Nanobody design against a Streptosporangiaceae head-tail adaptor protein

The target is a head-tail adaptor protein from Streptosporangiaceae, possibly one domain of the full protein, and the binder is a nanobody. All structures and effects on binding here are computed and remain experimentally untested.

Target sequence: MSAFLPTATVAVLRGETTDEYGDLTDSDTPVRGGVPISLIEREQRVFVAAENRYTIVRYIAGRVRPHADIREQDRLRDEATGSIYLVEAVSRPQSPIGRADVRLVLRRVGT

Starting nanobody: QVQLQESGGGLVQAGGSLRLSCAASGSTSFRFLMGWYRQAPGKEREQVAGIILRSTTSYADSVKGRFTISRDNDTVYLQMNSLKPEDTAVYYCAANSFGLDSDPDKMEYWGQGTQVTVSS

A model of the two together, with the target as the first chain:
Amino acid sequence: MSAFLPTATVAVLRGETTDEYGDLTDSDTPVRGGVPISLIEREQRVFVAAENRYTIVRYIAGRVRPHADIREQDRLRDEATGSIYLVEAVSRPQSPIGRADVRLVLRRVGT
Amino acid sequence: QVQLQESGGGLVQAGGSLRLSCAASGSTSFRFLMGWYRQAPGKEREQVAGIILRSTTSYADSVKGRFTISRDNDTVYLQMNSLKPEDTAVYYCAANSFGLDSDPDKMEYWGQGTQVTVSS
């Protein structure tokens, strides 16, 4: 694995809560803050056999240290800009000599 | 390793519907491409539907408007409506963790298959 070179720090937001009117809303209390993360926009060409053509898939590739405990459907808030990213996928590569950095697929979401 | 388990196949009359499910386990692996493939007797295996990440979908012309692929976490579904006798085949779920090609020859993980038979 290459060296971990974070580009941002994020707060991890998880779950929902109920407002004073009984409506569900996303929790804004972080379960964890100050998490170093590498965020890179990716554009990938993918061959789609069903349609016999290539398509372009755009996503944000994230990388965090192995013990960051990031889960699918977490929201990650950039602590400098306020941008929020939804964790759409988590990949934990195995390594015979240790834990590798966790790879994330992210989508920028509102606010 | 990713392990795939299909369910939902069976016998149905033309015009009917079936919903196939594919449970993926081994959640430590990233699954970039998932899809449904089918193989009828004497034919090559073909992709009928695909999903990239969680939302980018694709369909073979022969099933567009009738089949819908979807994904809920580690489970991929194929809703098959308005079934025709030519849809009769063994249906397979497949996935790639990192591969960027959904050709059957390039798919990394396969389920065992489930038979779909559509009678006239």

Numbering is sequential along each chain rather than by an antibody convention. The target's site consists mostly of strands, with nonpolar V46, F47, V57 and V105, aromatic Y59, and charged E88 and R103. A short helix contributes A49 to E51, and a loop contributes E72. Each candidate mutates the working design, the best so far, and is compared with it.

1. The binder bearing R54N is predicted to stick to the target as well as the working design. In CDR2, R54 forms a salt bridge with target E72 and a hydrogen bond to the backbone of target E88, whereas asparagine only brushes E88. These polar links apparently add little, perhaps because water competes for them. R54 stays.

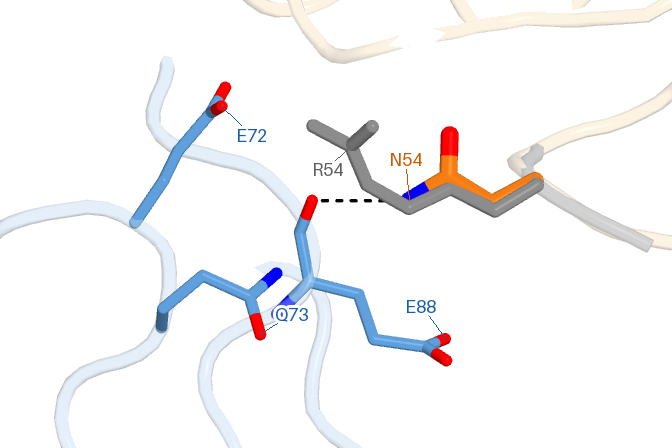
R54N near target E72, Q73 and E88, with the old side chain gray, the new one orange and target residues blue. These views use one predicted model apiece and draw its polar contacts as dashes; the text follows the consensus of the predictions, so the two can differ.

2. The T28D+S55R variant, set against the working design, is a stronger binder in the model. In CDR1, T28 grazes target S91 and R92, while D28 hydrogen-bonds to S91. In CDR2, S55 has no lasting contact, but the longer R55 forms a salt bridge with target E88 and a hydrogen bond to the backbone of target R58. The new links plausibly outweigh R55's proximity to positive target R107 and binder F32's lost contact with target V46. Neither mutation can be credited alone, and both enter the working design.

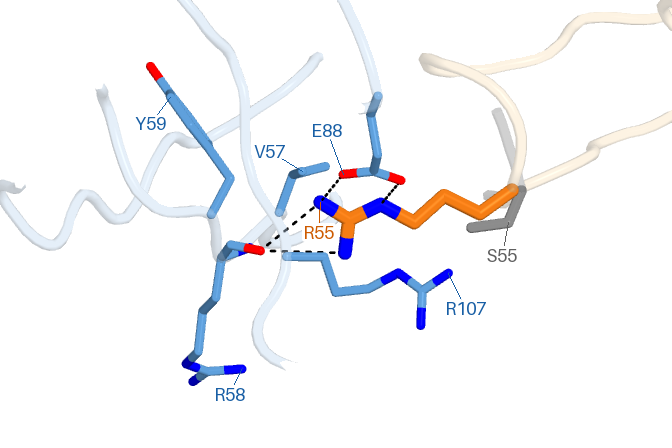
S55R near target R58, E88 and R107.

3. With S29Y, predicted affinity stays put. Both serine and tyrosine at this CDR1 position merely skim target V90, so the ring finds little to cover. New contacts elsewhere, including a salt bridge from binder R71 to target E72, bring no net benefit. S29 is retained.

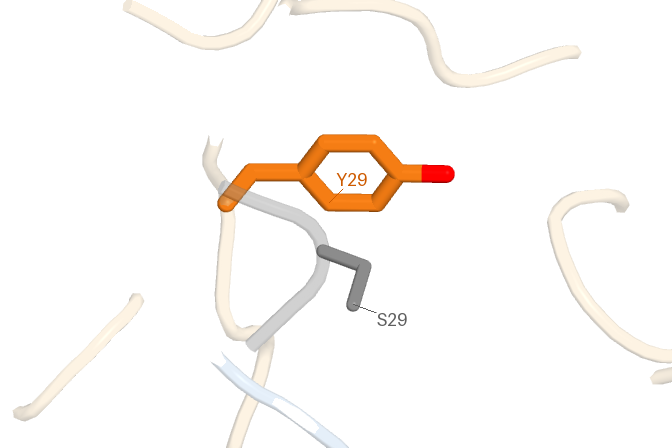
S29Y, with the old binder laid onto the new pose and no target residue close enough to draw.

4. Mutant S58L+D101M shows diminished binding in the model. In CDR2, S58 rests against target E51, and leucine also reaches target V48. In CDR3, methionine keeps aspartate's contact with target F47. Binder F32 regains target V46, but binder L33 loses it, and framework Q47 loses its packing against target A49. Added bulk may displace neighbors, though either mutation could be responsible. Both are dropped.

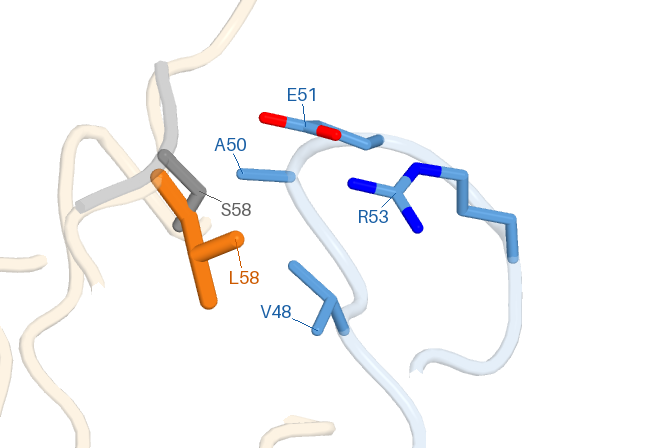
S58L near target V48, A50 and E51.

5. The binder bearing L100P is expected to hold the target as well as the working design. Proline keeps this CDR3 leucine's contacts with target Q44 and V46 and its backbone hydrogen bond with target F47, while binder F32 gains contact with Q44 and V46. A compact nonpolar ring seems to serve equally well. L100 stays.

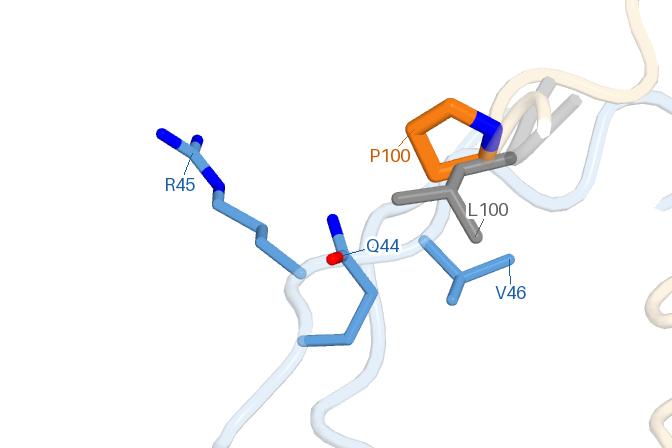
L100P beside target Q44, R45 and V46.

6. The L53K variant is predicted to be a far weaker binder than the working design. In CDR2, L53 lies against target V105; with lysine, the model finds no reliable binding arrangement. A likely reason is the cost of stripping water from a charged group to place it against a nonpolar surface. Leucine is kept.

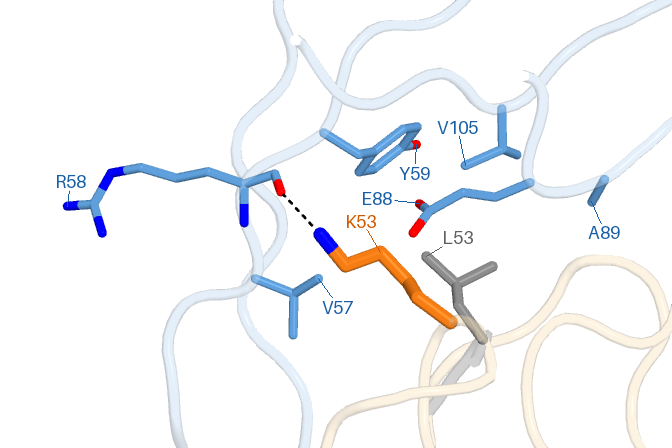
L53K near target V57, Y59, E88 and V105.

7. With I52Y, affinity will probably fall sharply. I52 of CDR2 nestles against target V46 and V57, whereas tyrosine leaves both for target V48. Binder F32 and L53 find new contacts, but binder L33 loses target V46 and binder L100 loses its backbone bond with target F47. The ring appears too large for the space, and the mutation is discarded.

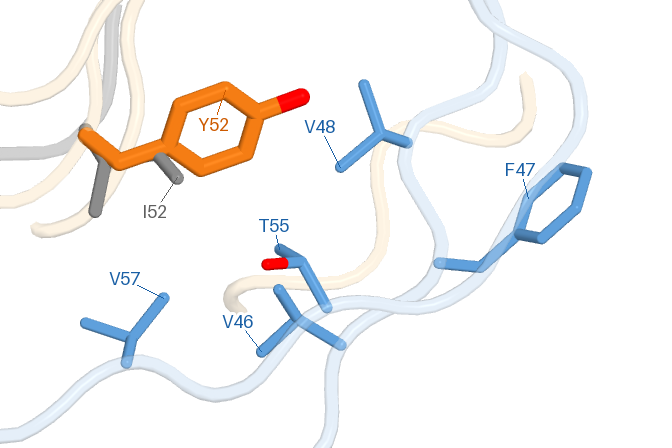
I52Y near target V46, V48 and V57.

8. Mutant L33I preserves predicted binding. Both isomers touch target V46 from CDR1, and binder F32 recovers its contact with that valine. Nonpolar character and size seem to matter more here than the position of the branch. L33 remains.

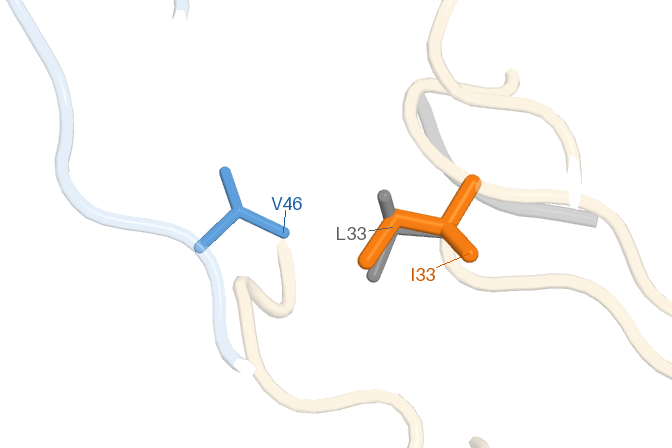
L33I beside target V46.

9. The binder bearing Y59F is modeled to stick as well as the working design. This CDR2 residue hydrogen-bonds to target E51 through its backbone, which phenylalanine does equally. That probably explains why the hydroxyl is dispensable. The binder keeps Y59.

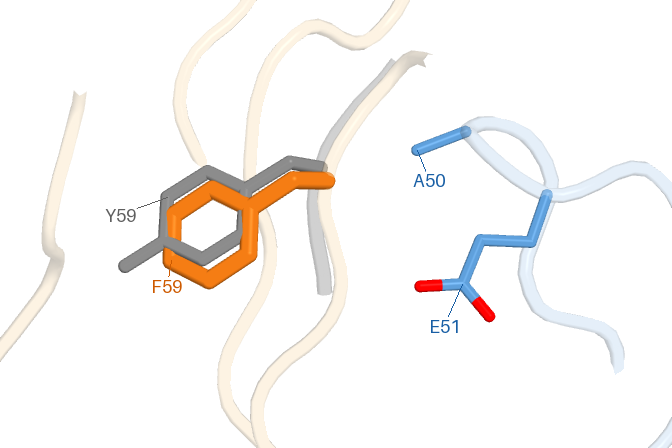
Binder Y59F near target A50 and E51.

10. The F30Y variant, set against the working design, is an equivalent binder by prediction. In CDR1, F30 covers target A89, V90, S91 and V105. Tyrosine keeps these contacts, except that a backbone hydrogen bond replaces the packing against V90. The shared ring seems to do the work, and F30 stays.

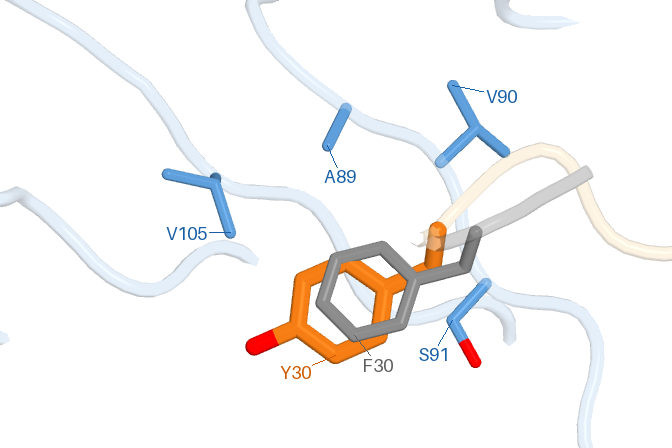
F30Y against target A89, V90, S91 and V105.

11. With F32Y+S102G, affinity is expected to decrease. In CDR1, tyrosine keeps F32's contact with target Y59 and adds target V105. In CDR3, S102 hydrogen-bonds to the backbone of target F47 and A49, which glycine only grazes. Binder L100 also loses its backbone bond, and binder L33 and I52 lose target V46. Glycine may loosen the loop, or the added hydroxyl may shift the packing; the pair cannot tell us which. Neither is kept.

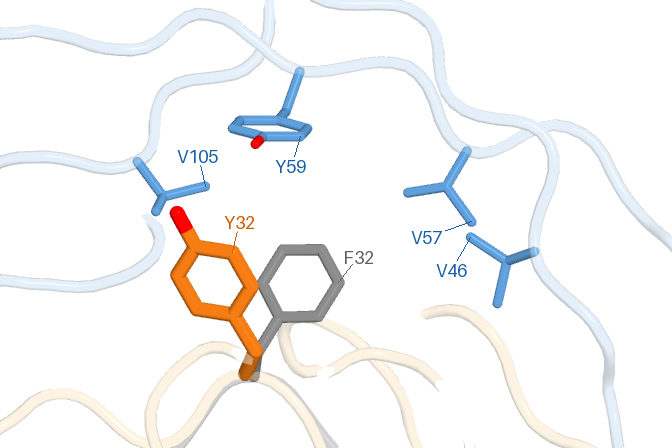
F32Y near target V46, V57, Y59 and V105.

12. Mutant D101R leaves computed binding intact. Arginine, like aspartate, leans on target F47, and it adds a hydrogen bond to target Y54, while binder Q47 loses its packing against target A49. Tolerance of a charge reversal suggests that neither charge is specifically needed here. D101 remains.

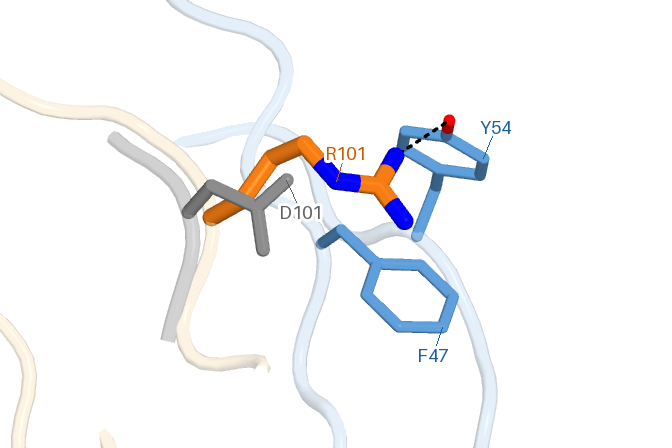
D101R near target F47 and Y54.

13. The binder bearing S58E+F98L is predicted to stick less well than the working design. Glutamate adds contact with target V48 but brings a negative charge beside target E51. In CDR3, F98 lies against target R103, which leucine fails to hold. Charge repulsion and the loss of a ring against arginine are both plausible costs. As with S58L+D101M, binder Q47 loses its packing against target A49, hinting that larger residues crowd position 58. Both mutations are dropped.

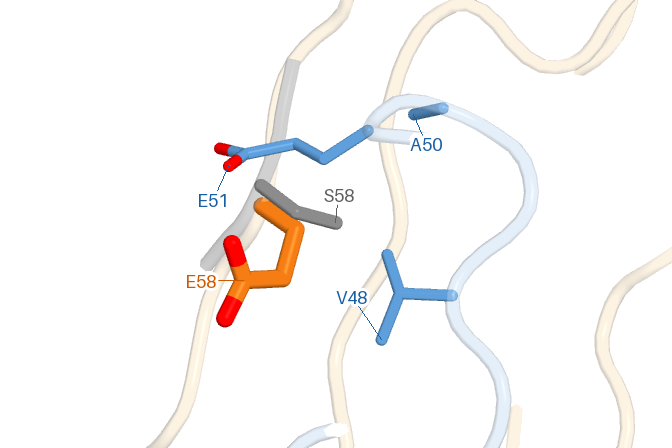
S58E near target V48, A50 and E51.

14. The D101R+D103L variant is an equivalent binder in the model. Binder D103, in CDR3, only brushes target F47 and A49. Leucine instead meets target Q44, and residue 101 leaves F47 to graze Q44. Binder L100 and S102 lose their backbone-to-backbone bonds with F47, while binder D105 gains a hydrogen bond to target Y54 and binder F32 reaches Q44. The loop seems to trade one set of contacts for a comparable one. The working design is unchanged.

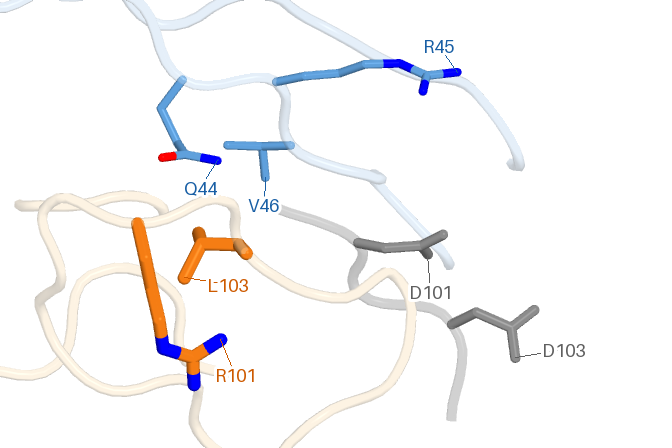
D101R+D103L near target Q44, R45 and V46, with the old binder laid onto the new pose.

15. With G99L, predicted affinity increases. Neither glycine nor leucine at this CDR3 position makes a persistent target contact, so direct contacts do not explain the gain. Replacing flexible glycine may help hold the loop in a shape suited to binding. G99L joins the working design.

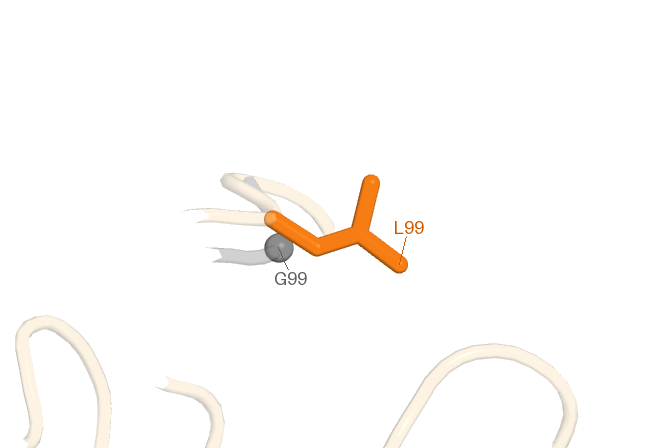
G99L, with no target residue close enough to draw.

16. Mutant D103V has diminished predicted binding. In the current working design, binder D103 rests against target F47, and valine gives up that contact. Binder L100 loses target Q44 and V46, binder D28 loses target R92, and binder D74 approaches the like charge of target E72. Leucine was tolerated alongside D101R before G99L, so the cause may be valine's branching near the backbone or the changed loop, rather than lost charge alone. D103 stays.

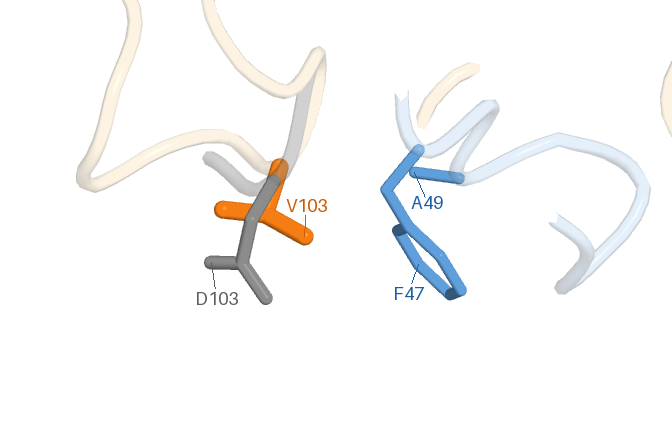
D103V near target F47 and A49.

17. The binder bearing F32I is expected to stick less well than the working design. F32 now spans target V57, Y59 and V105, whereas isoleucine reaches only V105. Binder L33 also loses target V46, and binder D28 loses target R92. The smaller side chain apparently cannot bridge this patch as the ring does. F32 is retained.

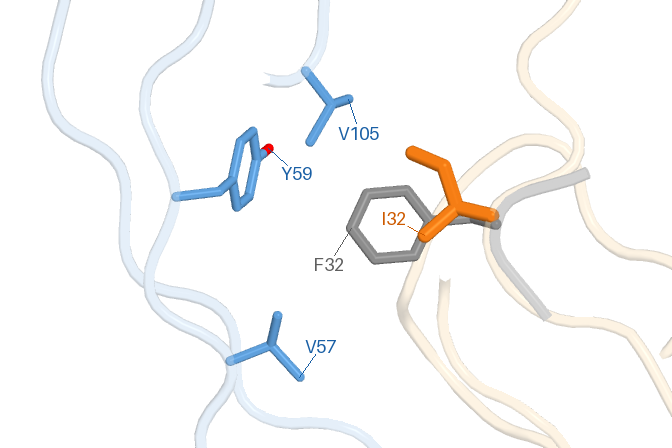
F32I near target V57, Y59 and V105.

The best design overall carries T28D+S55R+G99L. It is predicted to bind far better than the starting nanobody, with moderate confidence in the modeled interface.

Final nanobody: QVQLQESGGGLVQAGGSLRLSCAASGSDSFRFLMGWYRQAPGKEREQVAGIILRRTTSYADSVKGRFTISRDNDTVYLQMNSLKPEDTAVYYCAANSFLLDSDPDKMEYWGQGTQVTVSS

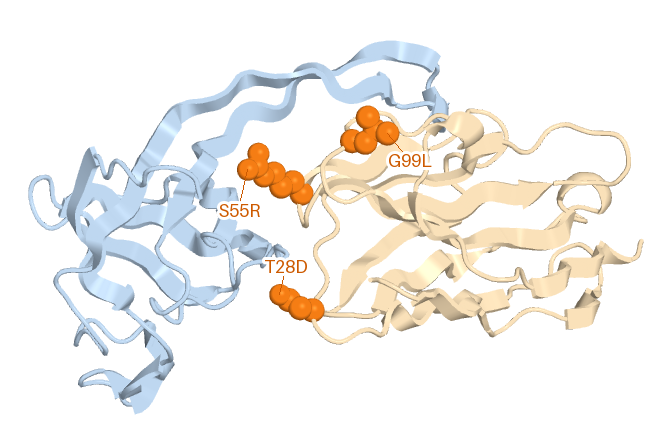
The final complex, with the target pale blue, the binder pale orange and side chains that differ from the start as orange spheres.

For this target, the predictions favor well-fitted nonpolar side chains over its V46, V57, Y59 and V105. On the binder, that means an aromatic ring at 30, phenylalanine at 32, leucine or isoleucine at 33, isoleucine at 52 and leucine at 53. Around this core, they favor D28 together with R55, which pairs with target E88. In CDR3, they favor leucine at 99, leucine or proline at 100, and D103 beside target F47. Keeping S58, F98 and S102 is prudent, although each was changed only as part of a pair. Binder positions 29, 54, 59 and 101 appear more permissive. The clearest things to avoid are a positive charge at binder position 53 and a bulky ring at 52, followed by isoleucine at 32 and valine at 103.